The target is the UPF0102 protein SAMN04487827_0766 from Prevotellaceae.

Target sequence: MAAHNELGRWGEEVASEFLQHQGYEILERDWKSGHHDLDIIATKGDTLVFVEVKTRRNRLYGAPEEAIDYKKRLALQSAINHYVKSHCAYANVRFDVISIVGMIGNNMPEIDHIMDVTLI

Starting nanobody, numbered sequentially along the chain: ELQLVESGGGLVQAGGSLTVSCAASGRLSDYFLSGWSRQAPGKERELVAGILQSGKTHYADTVKGRFTISRDNAKNTLYLQMNSLKPEDTAMYYCAAQAYNPSSRSEVYWGQGTQVTVSG

Predicted starting complex, target first:
């Protein structure tokens, strides 16, 4: 849906700029691996960080990382493995979620960065 | 605490133009995200336009192509140029700025609003 895709793209821009403010270097956006895309790939120091960006209307529902179902988790793990195999070694690899609450609807977005989320 | 004061609202005929301004008590260039929201009577507040610290902009579909957000860092002022105004643009327009907070949620500062009324 065009309007939903536009807000999702804005959310990824917001997340990218948020990470840069925290000292991350953005390596890739929307990196494609077969059937799946990695939203943001970044580094901080010697750590390679893969970031999934999620947009939510309200914080009253469960933790944002819990919204990633098993099939999606497997796909993300596969894409991360693909990236790691095809790029230089990093001392640490990490998966994060950035939740953007209120991006859709009537409020300025609130940003929550959930670090080191277990995929499997 | 950042203070935001909107001005420039008023009555304008359909098809007309109007610029609203938001004077900030501090440096807007220090704020991660700034923008304009609006609220018509009986409706929820909706995002109209946003501008990131980098200068990247976003517009709601309902105003894209008609409205332009800009920021003057020297004057600490956020602008919304509104062209081709329609009666449905009638609303209280609020300025907002979102502070950066690396440990938790971002803080959002709001102005008191300026009324824009489009007749015709």
């Amino acid at each position: 849906m065009a309007a939903h895709n536009e807000l999702g793209r804005w959310g990824e821009e917001v997340a990218s700029e948020f990470l840069q403010h925290q000292g991350y270097e953005i390596l890739e956006r929307d990196w494609k691996s077969g059937h799946h895309d990695l939203d943001i790939i970044a580094t901080k120091g010697d750590t390679l960080v893969f970031v999934e960006v999620k947009t939510r209307r309200n914080r009253l529902y469960g933790a944002p990382e819990e919204a990633i179902d098993y099939k999606k988790r497997l796909a993300l793990q596969s894409a991360i493995n693909h990236y790691v195999k095809s790029h230089c070694a990093y001392a640490n690899v990490r998966f994060d979620v950035i939740s953007i609450v209120g991006m859709i609807g009537n409020n300025m977005p609130e940003i929550d960065h959930i670090m080191d989320v277990t995929l499997i | 605490e950042l203070q935001l004061v909107e001005s420039g609202g008023g009555l304008v005929q359909a098809g007309g133009s109007l610029t609203v301004s938001c004077a900030a008590s501090g440096r807007l260039s220090d704020y991660f995200l700034s923008g304009w929201s609006r609220q018509a009577p009986g409706k929820e507040r909706e995002l109209v336009a946003g501008i990131l610290q980098s200068g990247k902009t976003h517009y709601a579909d309902t105003v894209k192509g008609r409205f332009t957000i800009s920021r003057d860092n020297a004057k600490n002022t956020l602008y919304l140029q509104m062209n081709s105004l329609k009666p449905e643009d009638t609303a209280m327009y609020y300025c907002a700025a979102q502070a950066y907070n690396p440990s938790s949620r971002s803080e959002v500062y709001w102005g008191q609003g300026t009324q824009v009324t489009v007749s015709g």

All structures and binding changes described here are computed predictions, not measurements.

In the first mutant, swapping the binder's tyrosine 100 to isoleucine raises predicted binding. This CDR3 tyrosine lies against the target's helical residues Phe18, His21 and Gln22, whereas isoleucine keeps only Phe18. A compact nonpolar group may fit this surface better than a large ring, and the mutant becomes the reference, the design on which further swaps are built.

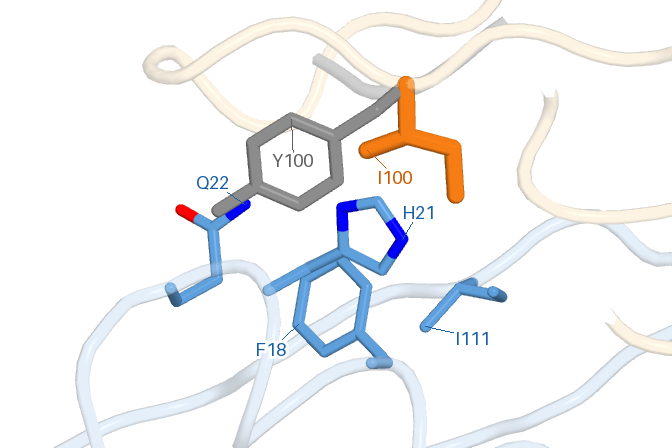
Tyrosine 100 (gray) to isoleucine (orange), with target Phe18, His21, Gln22 and Ile111 in blue. Only one of the repeated predictions is pictured each time, with dashes for its possible hydrogen bonds; a bond that most other predictions lack is treated as absent in the text.

The leucine 33 to isoleucine mutant is predicted to bind worse than the reference. This CDR1 residue keeps the target's Met108 and Pro109 but trades Trp10 for Val14. Both side chains are similarly hydrophobic, so shape probably matters here. Leucine stays.

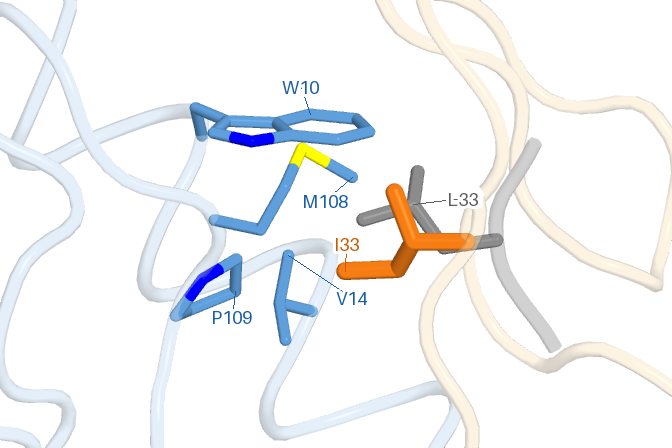
Leucine 33 to isoleucine, with target Trp10, Val14, Met108 and Pro109.

Modelled binding holds with glutamine 53 to glycine. This CDR2 position loses its hydrogen bond to the target's His21 but keeps its backbone bond to Glu17, suggesting that the side chain is dispensable. The reference is unchanged.

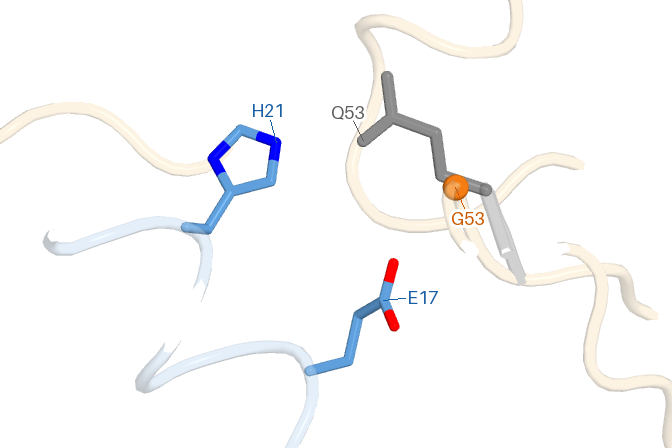
Glutamine 53 to glycine, with target Glu17 and His21.

Here serine 104 to valine keeps predicted binding steady. The CDR3 serine touches the target's Phe18 and hydrogen-bonds to Gln22, while valine makes no consistent contact. Those interactions appear to contribute little, and the swap is not adopted.

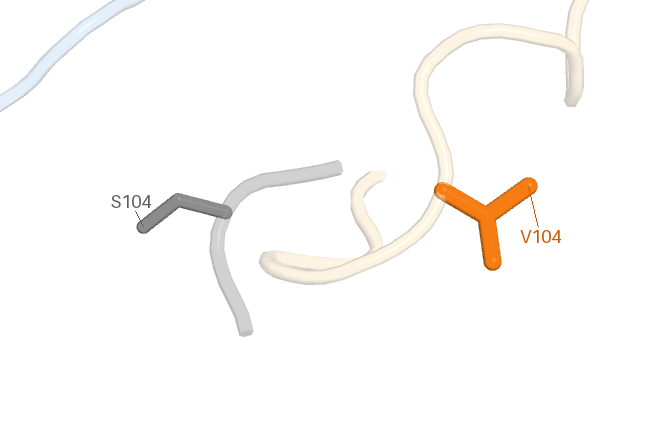
Serine 104 to valine, with the old binder superimposed on the new pose.

The glutamine 98 to tryptophan mutant is expected to bind worse. In CDR3, glutamine meets the target's Met108 and hydrogen-bonds to the Pro109 backbone. Tryptophan rests against Pro109 and Ile111 without that bond. It may also crowd its neighbours, since binder Phe32 loses target Ile111 and binder Leu33 loses Met108 and Pro109. Glutamine is retained.

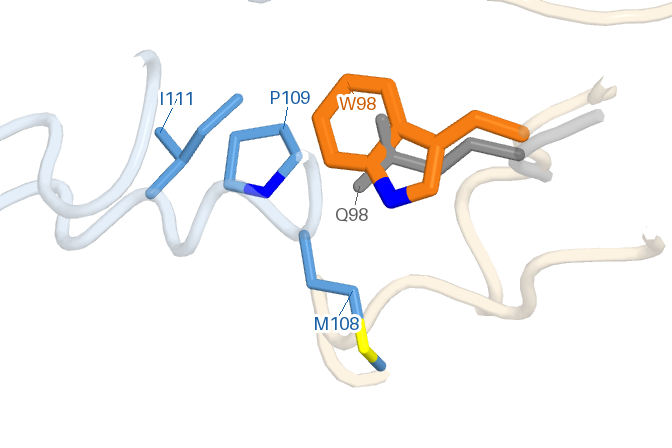
Glutamine 98 to tryptophan, with target Met108, Pro109 and Ile111.

Predicted binding improves with asparagine 101 to threonine. The CDR3 asparagine only grazes the target's Gln22, whereas threonine bonds to it through the backbone, and binder Gln98 settles against target Pro109. The branched side chain may favor a loop conformation that suits these contacts. This mutant becomes the reference.

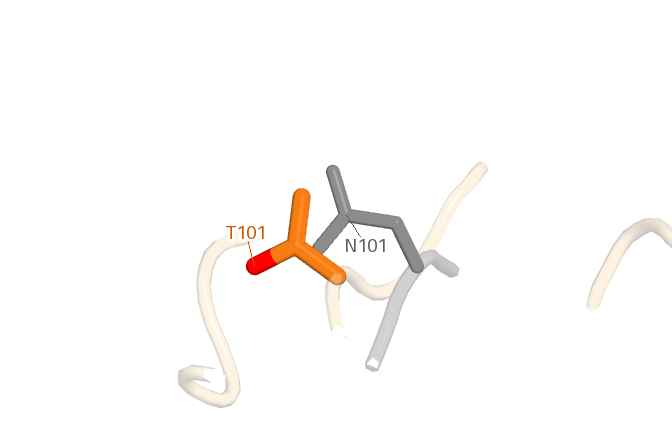
Asparagine 101 to threonine in close-up.

Here leucine 52 to aspartate together with serine 54 to isoleucine sharply lowers predicted binding. Both CDR2 residues originally engage the target's Glu17, leucine by packing and serine through backbone and side-chain hydrogen bonds. The mutant cannot be placed reliably on the target, so its contacts are unknown. Charge repulsion and loss of the hydroxyl are both plausible causes, and neither swap is kept.

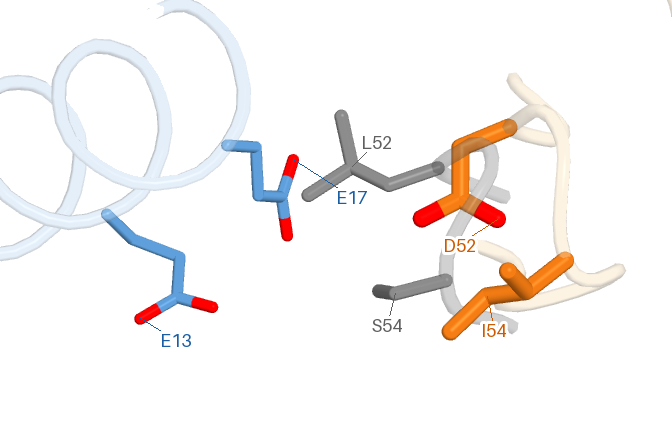
Leucine 52 to aspartate and serine 54 to isoleucine, with target Glu13 and Glu17.

The serine 104 to glycine mutant is predicted to bind about as well as the reference, which stands. Glycine only brushes the target's Phe18 and Gln22 and lacks serine's hydrogen bond to the latter. As with valine, losing the hydroxyl seems to cost little.

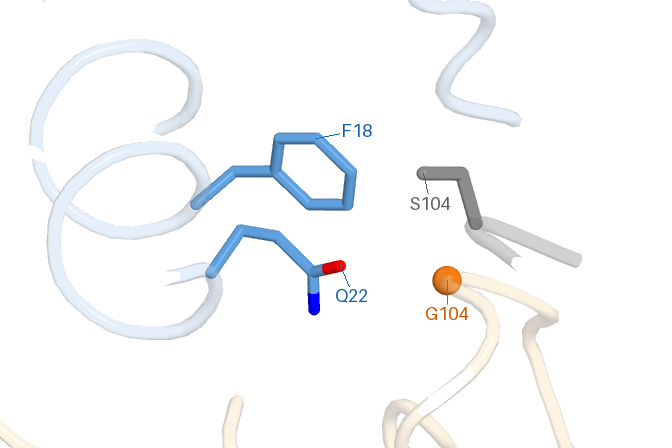
Serine 104 to glycine, with target Phe18 and Gln22.

Computed binding worsens greatly with phenylalanine 32 to histidine plus glutamine 53 to threonine. The CDR1 phenylalanine spans the target's Val14, Glu17, Phe18, His21 and Ile111, bridging helix and strand, but the more polar histidine reaches only Phe18 and His21. Threonine preserves the backbone bond to Glu17 and also touches and hydrogen-bonds to His21. Lost hydrophobic packing at position 32 is the likelier cause, although the swaps are not tested separately. Both are discarded.

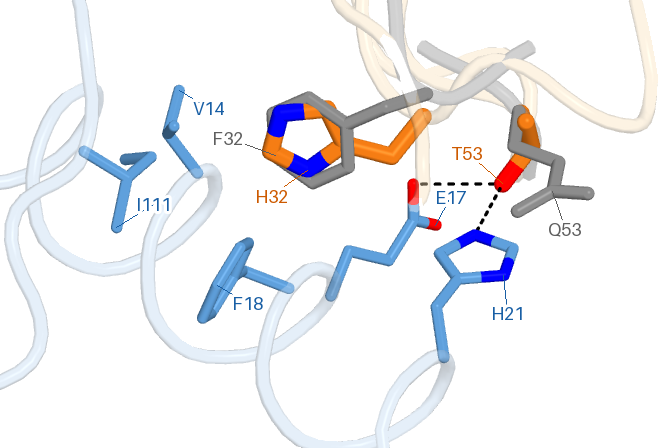
Phenylalanine 32 to histidine and glutamine 53 to threonine, with target Val14, Glu17, Phe18, His21 and Ile111.

Here isoleucine 100 to alanine combined with valine 108 to threonine raises predicted binding. Alanine keeps the target's Phe18 and exchanges His21 for Gln22, while threonine, also in CDR3, gives up valine's contact with target Met108. Elsewhere, binder Asp30 gains a backbone hydrogen bond to target His21 and binder Ser104 pairs its backbone with that of target His113, although binder Phe32 loses Val14. A smaller residue at position 100 may let the loops settle closer, but neither swap can be credited alone. Both enter the reference.

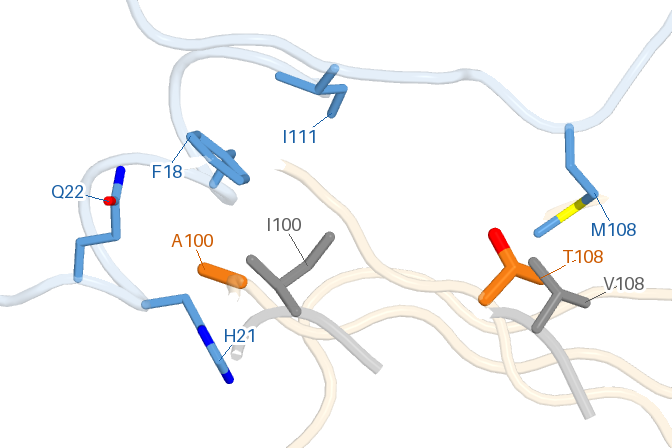
Isoleucine 100 to alanine and valine 108 to threonine, with target Phe18, His21, Gln22, Met108 and Ile111.

The serine 106 to arginine mutant is predicted to bind far worse. The CDR3 serine sits against the target's strand residue Ile111, bonding to its backbone through both main chain and hydroxyl. Arginine replaces all of this with a salt bridge to target Glu110, and binder Asp30 loses its bond to His21. The charge pair apparently cannot compensate for close strand pairing, so serine stays.

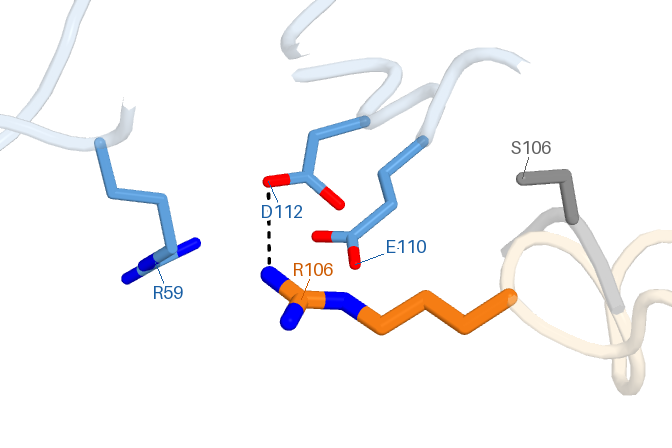
Serine 106 to arginine, with target Arg59, Glu110 and Asp112 and the old binder superimposed on the new pose.

Modelled binding worsens greatly with leucine 52 to histidine and alanine 96 to valine. Leucine covers the target's Trp10, Glu13, Val14 and Glu17, whereas histidine retains only Glu17. Position 96, in CDR3, touches target Met108 either way. The pose shifts, separating binder Leu33 from target Trp10 and breaking the backbone bond from binder Ser54 to Glu17. Either the polar ring or valine's added bulk could be responsible, and neither is kept.

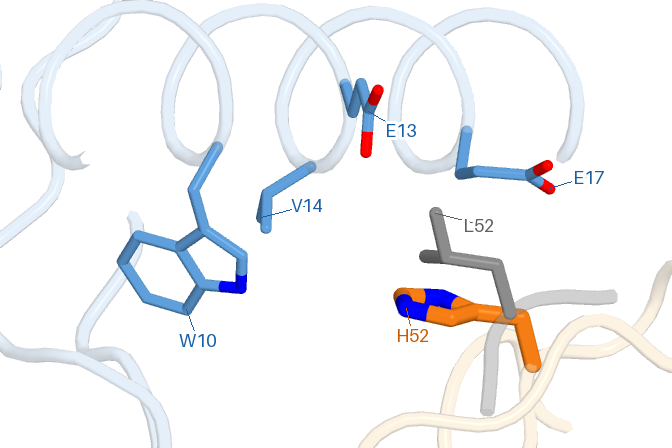
Leucine 52 to histidine, with target Trp10, Glu13, Val14 and Glu17.

Here alanine 99 to serine leaves predicted binding about level. Either small residue at this CDR3 position only skims the target's His21, so the added hydroxyl probably has little to act on. The reference stands.

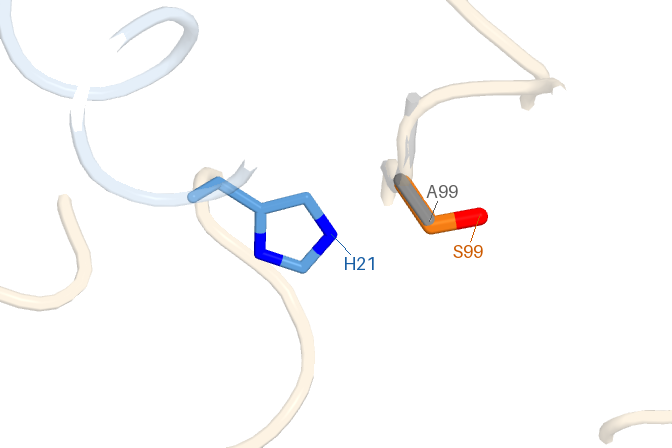
Alanine 99 to serine, with target His21.

The mutant with tyrosine 31 to alanine and serine 54 to tyrosine is expected to bind worse. Position 31, in CDR1, makes only marginal contact with the target's His21 before and after. Tyrosine 54 keeps the backbone bond to target Glu17 but leans against this residue in place of serine's side-chain hydrogen bond. A short hydroxyl may suit the carboxylate better, though the pairing leaves the cause uncertain. Neither swap is adopted.

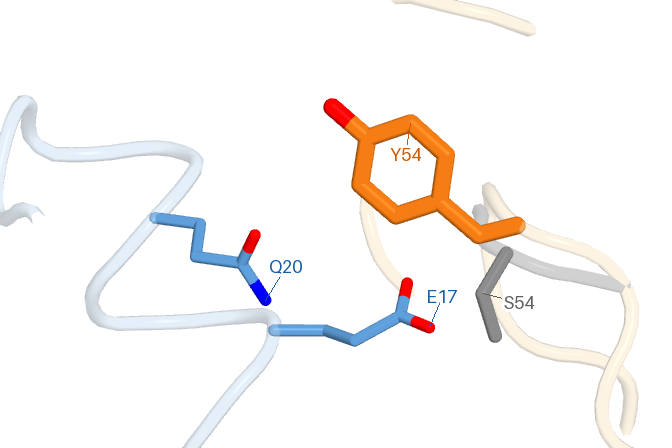
Serine 54 to tyrosine, with target Glu17 and Gln20.

Computed binding holds with histidine 58 to isoleucine. This CDR2 position stays on the target's Trp10 and adds Ile104, while the binder's framework gains contacts with target Ile104 and Gly105. Binder Leu33 and Leu52 both lose Trp10, however, so gains and losses may cancel. Histidine is retained.

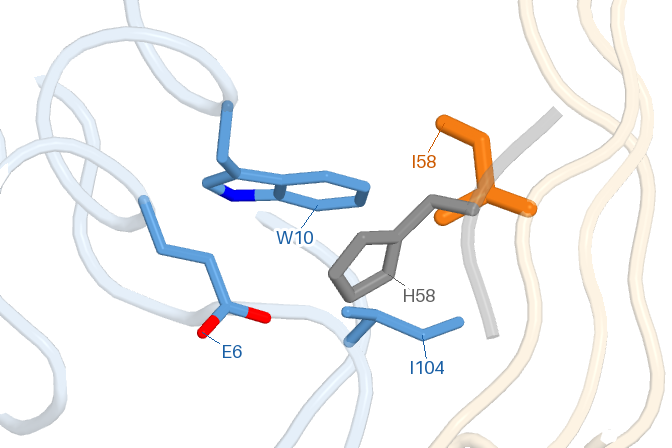
Histidine 58 to isoleucine, with target Glu6, Trp10 and Ile104.

Here glutamine 98 to tyrosine sharply lowers predicted binding. Tyrosine still lies against the target's Met108 and Pro109 but lacks the hydrogen bond to the Pro109 backbone, and binder Leu47 loses its hold on target Asn106 and Asn107. As with tryptophan, an aromatic ring seems a poor substitute for the slender amide, and glutamine stays.

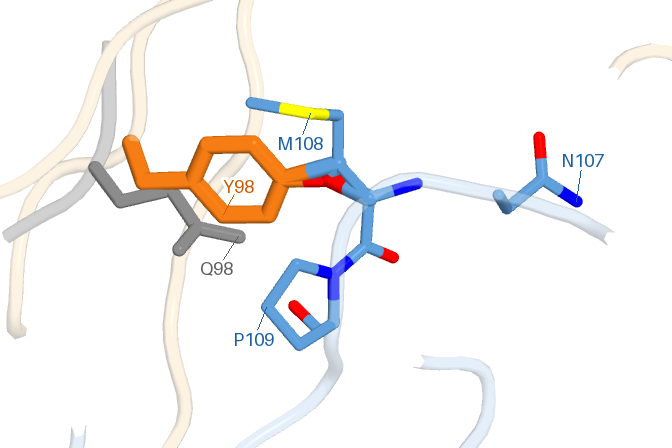
Glutamine 98 to tyrosine, with target Asn107, Met108 and Pro109.

The best design overall carries tyrosine 100 to alanine, asparagine 101 to threonine and valine 108 to threonine. It is predicted to bind far better than the starting nanobody, with a confidently modelled interface.

Final sequence: ELQLVESGGGLVQAGGSLTVSCAASGRLSDYFLSGWSRQAPGKERELVAGILQSGKTHYADTVKGRFTISRDNAKNTLYLQMNSLKPEDTAMYYCAAQAATPSSRSETYWGQGTQVTVSG

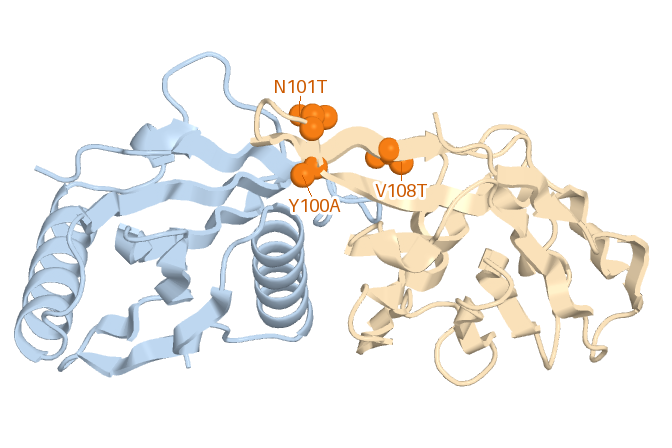
The final complex, with the target pale blue, the binder pale orange and side chains that differ from the start as orange spheres.

The predictions favor a binder that covers the target's helix from Trp10 to Gln22 while hydrogen-bonding to the backbone of the neighbouring loop and strand. Binder Phe32, Leu33 and Leu52 supply the hydrophobic cover, with an aromatic ring at 32 and leucine's particular shape at 33. The preferred polar anchors are binder Ser54 on target Glu17, Gln98 on Pro109 and Ser106 on Ile111. Binder Lys56 and Lys64 form salt bridges to target Glu13 and Glu6, though their contribution is untested. In CDR3, the predictions favor a small nonpolar residue at 100 and threonine at 101, while binder positions 53, 58, 99 and 104 tolerate the swaps tried. They disfavor aromatic rings at 98 and a long charged side chain at 106 and, on the weaker evidence of paired swaps, polar residues at 32 or 52 and bulky ones at 54.